How does a small helical protein hold on to a surface that is greasy in some places and charged in others? This site, on a DUF6378 domain-containing protein, mixes aromatic rings and methionines with acidic and basic side chains, mostly along helices. Covering nonpolar groups is generally favorable, but burying polar ones costs them their water, and a binder has to offer something in return. Every structure and binding outcome here is predicted by computer, and none is measured.

The target sequence is MTRKEFLAEAEKCVCSDRNLQYGEPEDNFNTIAKFWSAFLDIEIAAWQVAAMMMLMKNARIKSSKGRDKDSWVDAAGYSACGGEIAIRGEE

Our starting point is a 90-residue minibinder: MSLFEQIIQAMDNALERAKKALKKTDDKYTKKIAKVYIKLVEEMKKDFIKEAKKAAEKGDDYEVVLIFFELFEKYGEKYSKKVKEVDKEQ

This is the structural model for those sequences.
């Protein structure tokens, strides 16, 4: 799989129409952030959920010795989601 | 106390806080959401004990943490779906 194909696959996953059933991805991350905040008893922002998901995918990449293709795709996808939430929210 | 046991204690502490909050609120929506949260954390605890037991017996703290985070991700998604279902019923 080439770097172009990895980016195309990540785009497909994060831009899929299935998110229309649950609203925008940011709304989903906001609700997950509420779950994490309640569990950890600290305030977690939606973009922090995306950032932490990226770190978890990096841990899966390490344990698979870089051979889990889906973890690479997911890390790119979460990066795009987190960036959108943090930067668009600032605008 | 092992990392496995510490994570279980964190789940029990989160459940205690949520059950206490449930008893203190009169708001119908907040009660519904608290019940969803409590049920999902109880299920996550059950899954964690089952799935992380072998890694815990080996002292493989890295694998114990990965199992917890994967469940934490899974149950965050379940929580989001359930909250949206509750919101649509109103």
């Amino acid at each position: 799989m080439t770097r172009k194909e990895f980016l195309a696959e990540a785009e497909k996953c994060v831009c899929s129409d299935r998110n229309l059933q649950y609203g925008e991805p940011e709304d989903n991350f906001n609700t997950i952030a509420k779950f994490w905040s309640a569990f950890l008893d600290i305030e977690i922002a939606a973009w922090q959920v995306a950032a932490m998901m990226m770190l978890m995918k990096n841990a899966r990449i390490k344990s698979s010795k870089g051979r889990d293709k889906d973890s690479w795709v997911d890390a790119a996808g979460y990066s795009a989601c987190g960036g959108e939430i943090a930067i668009r929210g600032e605008e | 106390m092992s990392l496995f046991e510490q994570i279980i204690q964190a789940m029990d502490n989160a459940l205690e806080r949520a059950k206490k909050a449930l008893k203190k609120t009169d708001d119908k929506y907040t009660k519904k959401i608290a019940k969803v949260y409590i049920k999902l954390v109880e299920e996550m605890k059950k899954d964690f004990i089952k799935e992380a037991k072998k890694a815990a017996e080996k002292g493989d703290d890295y694998e114990v943490v990965l199992i917890f985070f994967e469940l934490f991700e899974k149950y965050g998604e379940k929580y989001s779906k359930k909250v949206k279902e509750v919101d649509k019923e109103q």

Each trial mutates the working design, meaning the best binder so far, and is judged against it. Only improvements are carried forward.

Would F69M count as affinity maturation? F69, on the binder's third helix, rests against target M56. No, predicted affinity stays about flat. Methionine reaches the same partner, which suggests that this contact does not need a ring.

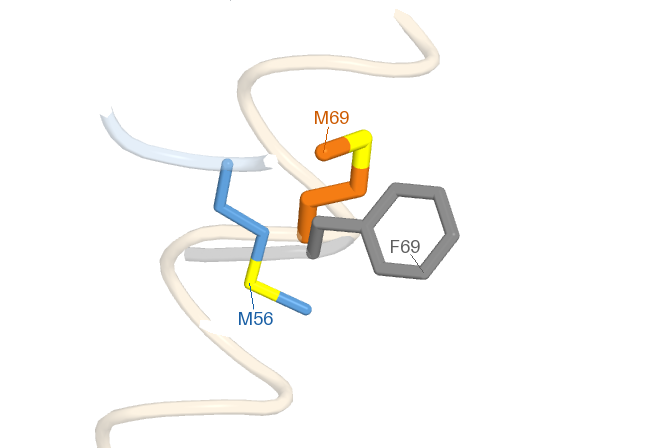
F69M beside target M56, with the old side chain in gray, the new one in orange and the target in blue. Dashes in these pictures mark polar contacts in a single prediction; the text counts only contacts that most of the models share.

Would ordering V41S give us a better binder? V41, on the binder's second helix, touches the ring of target F35. No, we expect a worse one. Serine only grazes F35, and although binder F72 gains a backbone hydrogen bond to target W36, that apparently cannot repay the weakened nonpolar contact.

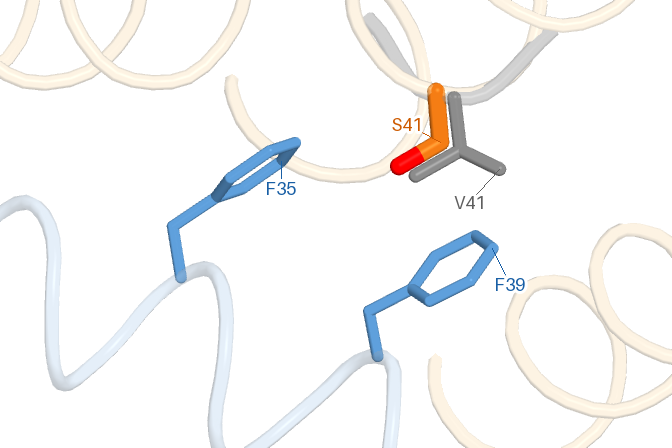
V41S with target F35 and F39.

Binder F72, on the third helix, nestles among target F35, W36, F39 and L40. Does F72G leave binding intact? No, predicted binding is severely impaired, and the binder can no longer be placed reliably on the target. Glycine removes the whole side chain and also tends to loosen helices, so either effect could be responsible.

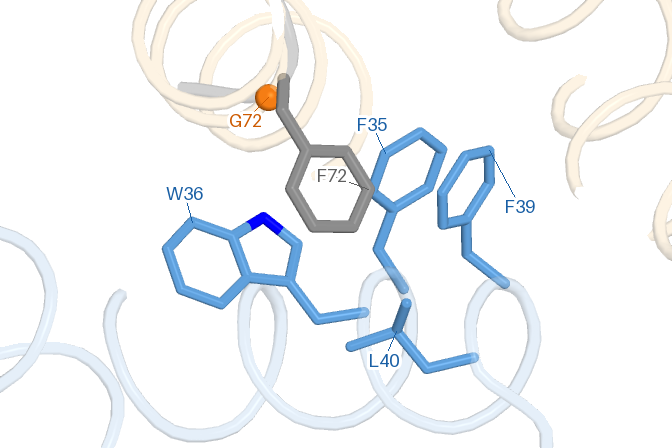
F72G with target F35, W36, F39 and L40.

Is F72V, which offers that same cluster a small hydrophobic side chain, likely to harm binding? Yes, the predicted harm is large, and again no trustworthy arrangement of the complex emerges. Being nonpolar seems insufficient here: valine is probably too short, and its early branching suits a helix poorly.

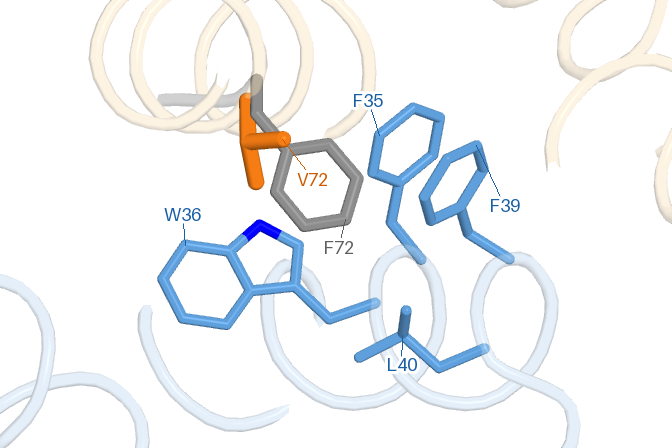
F72V with target F35, W36, F39 and L40.

How does Y79F change affinity? Y79, farther along the binder's third helix, lies against target T31 and F35. Predicted affinity is essentially unchanged. Phenylalanine keeps both contacts, so the tyrosine hydroxyl appears to contribute little.

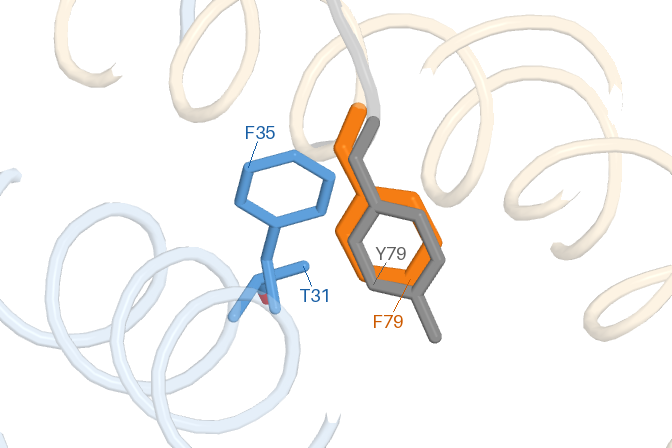
Y79F with target T31 and F35.

Binder E73, also on the third helix, touches target M53 and hydrogen-bonds to target Y78. What does E73Q do to binding strength? In the model, it has little effect. Glutamine has the same reach and preserves both interactions, suggesting that the negative charge is dispensable in this design.

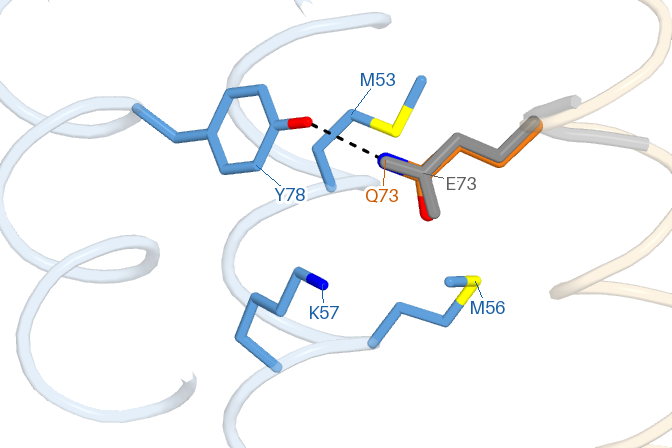
E73Q with target M53, M56, K57 and Y78.

On the second helix, binder Y37 leans on target F35 and A38 and hydrogen-bonds to the backbone of F39. Would Y37F mature affinity? No, computed affinity holds level. The hydrogen bond goes, as does the contact of binder F72 with target L40, but the new ring touches F35, A38 and F39, and binder V41 also reaches F39. The gains and losses may simply cancel.

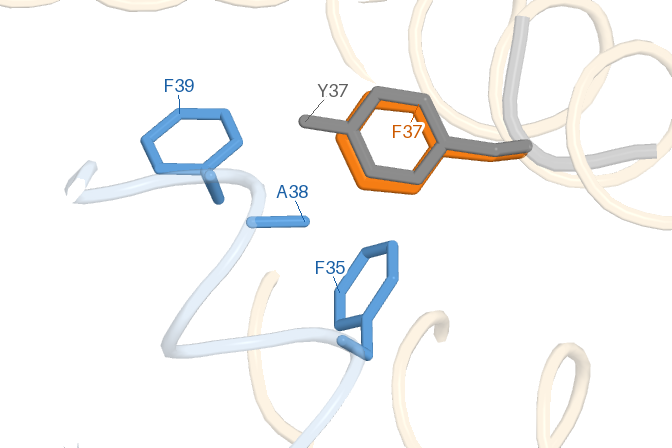
Y37F with target F35, A38 and F39.

Would Y62E together with F72M give us a better binder? Y62, on the binder's third helix, hydrogen-bonds to the backbone of target A59, while F72 occupies the target's cluster of F35, W36, F39 and L40. Yes, the prediction is a better binder, and both mutations enter the working design.

Binder E62 forms a salt bridge with target K62. M72 retains the aromatic partners, lets go of L40 and adds a backbone hydrogen bond to W36. Elsewhere, binder E63 pairs with target R60, binder L66 meets target A59, and binder V41 meets target F39. Acid plausibly suits this basic patch, and methionine may have the reach that valine lacks, but the trial cannot divide the credit.

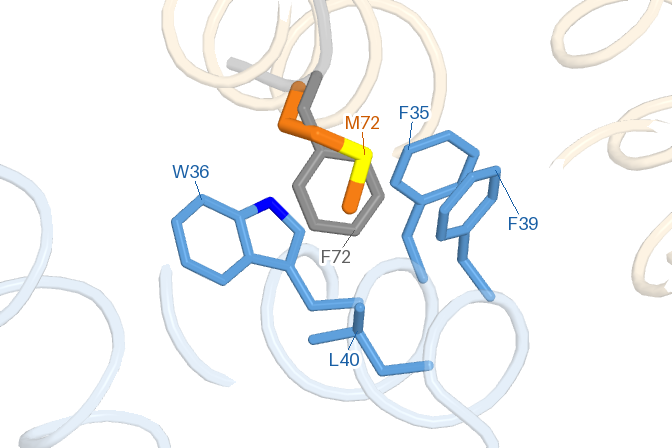
F72M with target F35, W36, F39 and L40.

Does the pair R17F and F68K leave binding intact? R17, on the binder's first helix, hydrogen-bonds to the backbone of target A38 and F39 and touches D41, while F68, on the third, lies against F39. No, modelled binding suffers badly.

F17 finds no lasting partner, and K68 merely brushes target L40. Target F39 also loses its contacts with binder M11 and V41 and its hydrogen bond from Y37. Despite small gains elsewhere, the grip around F39 seems to unravel, though we cannot say which mutation matters more.

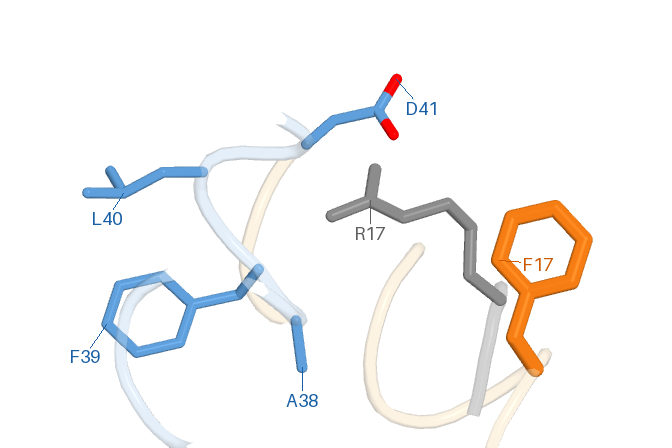
R17F with target A38, F39, L40 and D41.

Are R17K and M72L together likely to be harmful? They replace the arginine that holds the target backbone and the methionine that meets target F35, W36 and F39. Yes, they are predicted to be very harmful. K17 makes a salt bridge with target D41 but gives up the backbone hydrogen bonds. L72 keeps W36 and F39 without F35, and binder V41 slips off F39. Lysine may be a poor substitute for arginine's forked hydrogen-bond donor, or branched leucine may fit badly, or both.

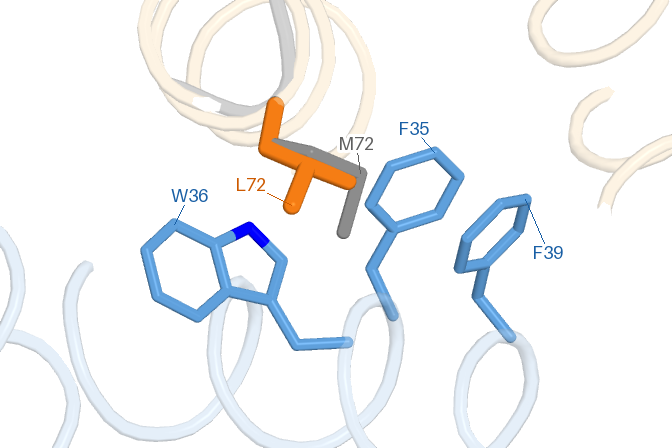
M72L with target F35, W36 and F39.

How does Y79K, replacing the binder ring that covers target T31 and F35, change affinity? It lowers predicted affinity sharply. Lysine still touches F35 but loses T31, and binder V41 loses target F39. Since phenylalanine is tolerated here in the starting design, the likely need is a broad nonpolar face, which a slender charged chain cannot supply.

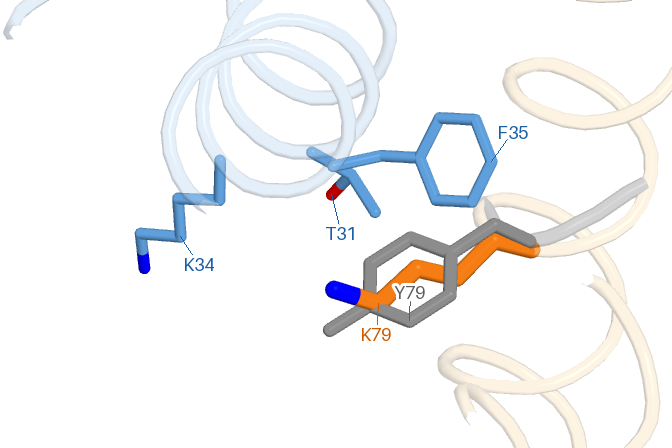
Y79K with target T31, K34 and F35.

Binder E77, on the third helix, hydrogen-bonds to target N28 in the starting design, but in the working design only skims target I32. What is the impact of E77W? Predicted binding strength increases, and the mutation joins the working design.

Tryptophan spreads across target R18, Y22, N28, F29 and I32 and hydrogen-bonds to Y78. Its large ring system, with an NH to donate, probably fills an underused space with both polar and nonpolar walls. The gain comes even though binder E73 now sits near the like charge of target D74 and binder M72 loses target F35.

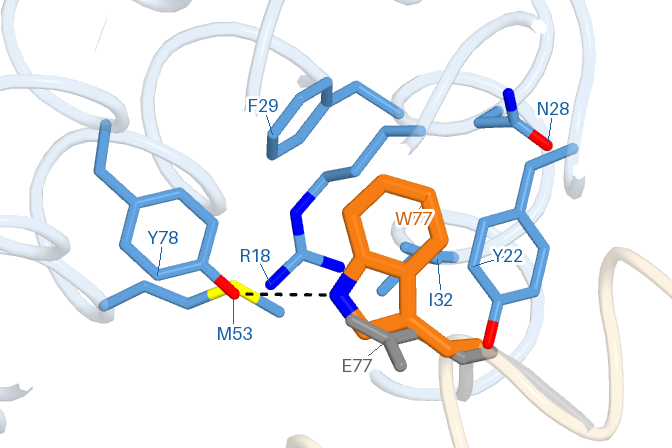
E77W with target R18, Y22, N28, F29, I32, M53 and Y78.

Would T30D with Y37F be an affinity-maturing change? On the binder's second helix, T30 has no consistent contact with the target, while Y37 still touches target F35 and A38 and bonds to the F39 backbone. No, predicted affinity hardly moves. D30 likewise finds no partner, and F37 again trades the hydrogen bond for ring contact with F39, apparently an even exchange.

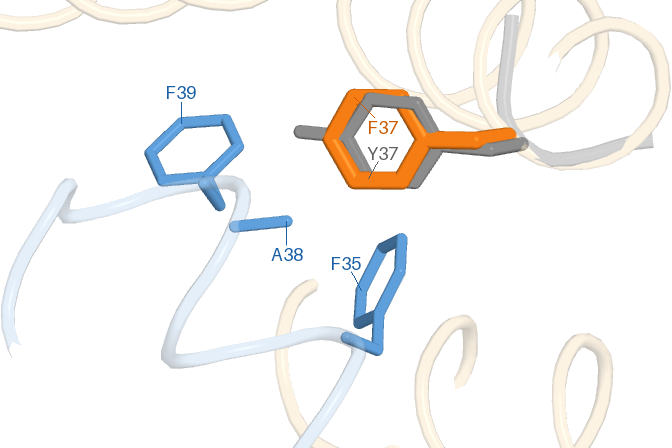
Y37F with target F35, A38 and F39.

Would ordering L66Y with W77A get us a better binder? L66, on the binder's third helix, rests on target A59 and R60, and W77 fills the space beside target Y22, F29 and Y78. No, we expect a far worse one. Y66 keeps only R60, A77 scarcely reaches target I32, and binder E73 loses its packing against target M56 and Y78. Removing the tryptophan is the likeliest cause, given its benefit alone, although L66Y may contribute.

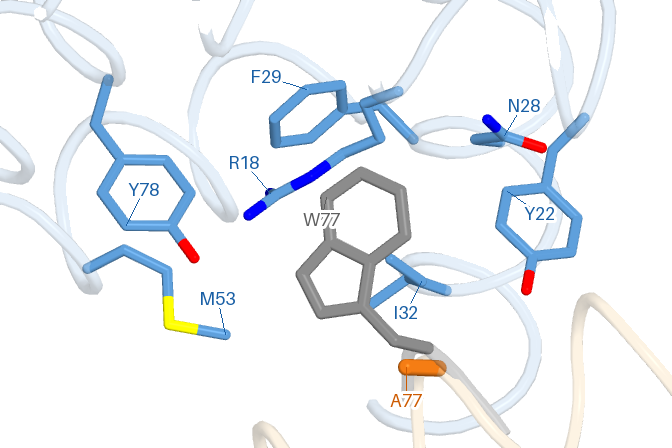
W77A with target R18, Y22, N28, F29, I32, M53 and Y78.

Do R17Y and E73L leave binding intact? Binder R17 holds the target backbone at A38 and F39. Binder E73, though close to target D74, now touches target M53, M56 and Y78, hydrogen-bonds to Y78 and forms a salt bridge with K57. No, computed binding is greatly impaired.

Y17 makes no stable contact, and L73 settles against target I32 and M53 without the polar links. Binder L66 and F69 gain nonpolar contacts, but W77 loses target F29 and its hydrogen bond to Y78. Lost polar interactions at either mutated position could explain the drop.

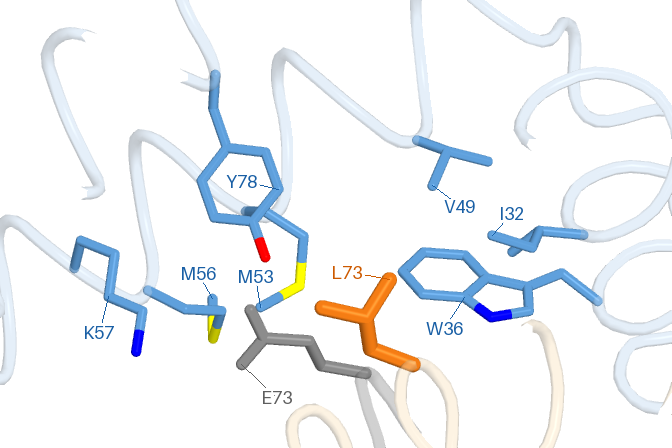
E73L with target I32, W36, V49, M53, M56, K57 and Y78.

Is M11A with E70D likely to hurt binding? M11, on the binder's first helix, touches target F39, and E70, on the third, forms a salt bridge with target R60. No, the pair is predicted to be neutral. Both shorter residues keep their partners, while binder R17 gains a salt bridge with target D41, and binder M44 and M72 reach target F35 and L40, respectively. Length seems to matter little at either mutated position.

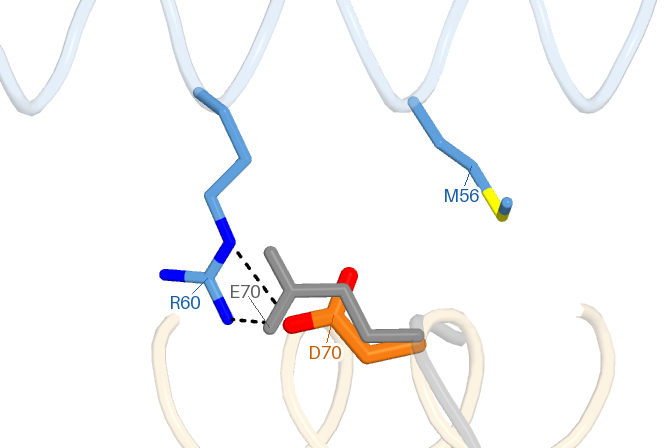
E70D with target M56 and R60.

How do F68W and F69Y change affinity? These neighboring binder rings meet target F39 and M56, respectively. Modelled affinity stays about the same. Each larger ring keeps its partner, while binder V41 loses F39 and binder E73 loses M56, so the added bulk appears to buy nothing.

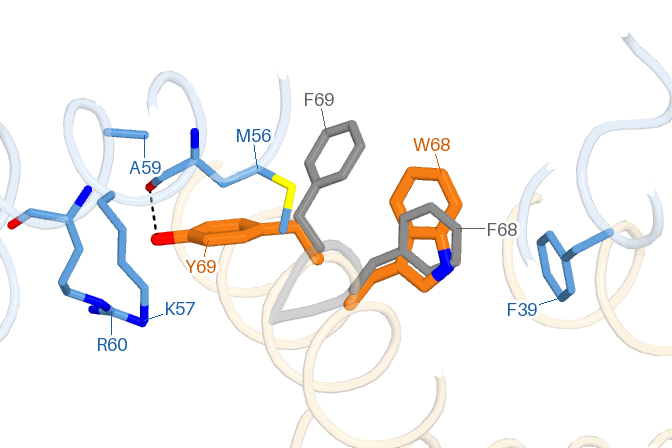
F69Y and F68W with target F39, M56, K57, A59 and R60.

What happens to binding strength with F69E and E73D? Binder F69 covers target M56, and binder E73 reaches target M53, M56, K57 and Y78. Predicted strength falls steeply. E69 still touches M56, and D73 keeps M53 and M56 but loses K57 and Y78, while binder W77 loses target R18. Aspartate is probably too short for the polar links, and placing a charge against methionine may add a separate cost.

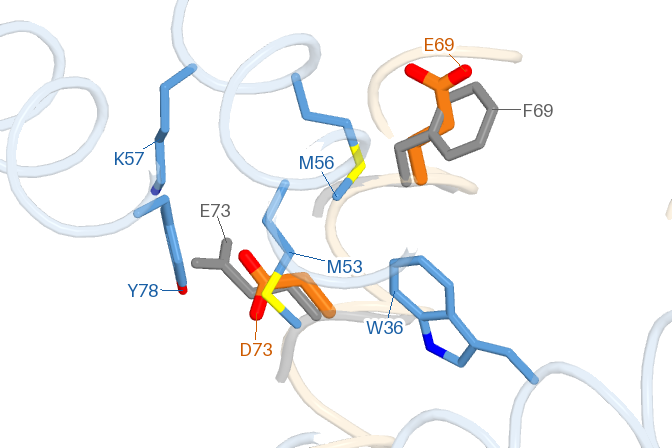
E73D and F69E with target W36, M53, M56, K57 and Y78.

Would combining F69M and E70D, at the binder's contacts with target M56 and R60, mature affinity? No, expected affinity remains flat. Both contacts survive, although binder E73 loses M56, presumably leaving little net change because one position stays nonpolar and the other acidic.

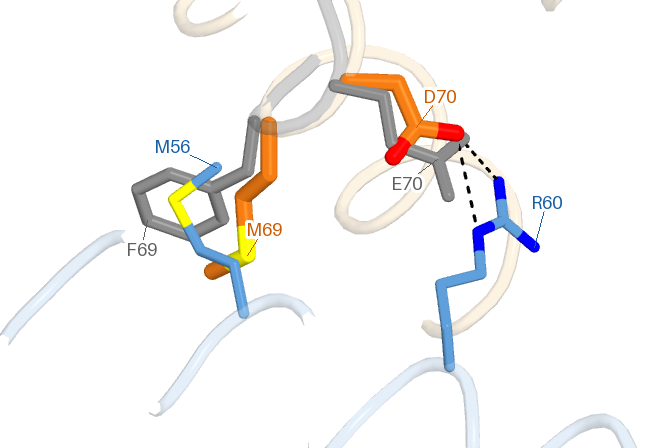
E70D and F69M with target M56 and R60.

The best design overall carries Y62E, F72M and E77W. It is predicted to bind far better than the starting design, and its interface is modelled with confidence.

Its sequence is MSLFEQIIQAMDNALERAKKALKKTDDKYTKKIAKVYIKLVEEMKKDFIKEAKKAAEKGDDEEVVLIFFELMEKYGWKYSKKVKEVDKEQ

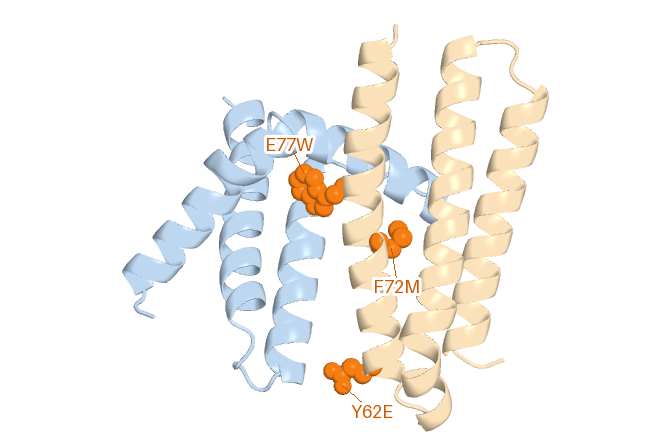
The final complex, with the target in pale blue, the binder in pale orange and the side chains that differ from the start as orange spheres.

What, then, does this target want? The predictions favor tryptophan at binder position 77, lying against target R18, Y22, N28, F29 and I32 and bonding to Y78. This is the one improvement traced to a single mutation. Around target F35, W36 and F39, they favor a nonpolar covering from the binder: methionine or phenylalanine at 72, an aromatic ring at 37, 68 and 79, and valine over serine at 41. The hydroxyls at 37 and 79 appear optional, and position 69 accepts several largely nonpolar side chains against target M56.

Among polar contacts, the predictions favor arginine at binder position 17 to hold the target backbone, and a side chain at 73 long enough to hydrogen-bond to target Y78, whether glutamate or, in the starting design, glutamine. Acids at binder positions 62, 63 and 70 complement target K62 and R60.

The clearest things to avoid in the binder are glycine or valine at 72, lysine at 79 and serine at 41. Replacing R17, putting charge at 68 or 69, or using leucine at 72, leucine or aspartate at 73, tyrosine at 66 or alanine at 77 also accompanies large predicted losses, but each of these appears only alongside a second mutation, so its share of the blame remains uncertain.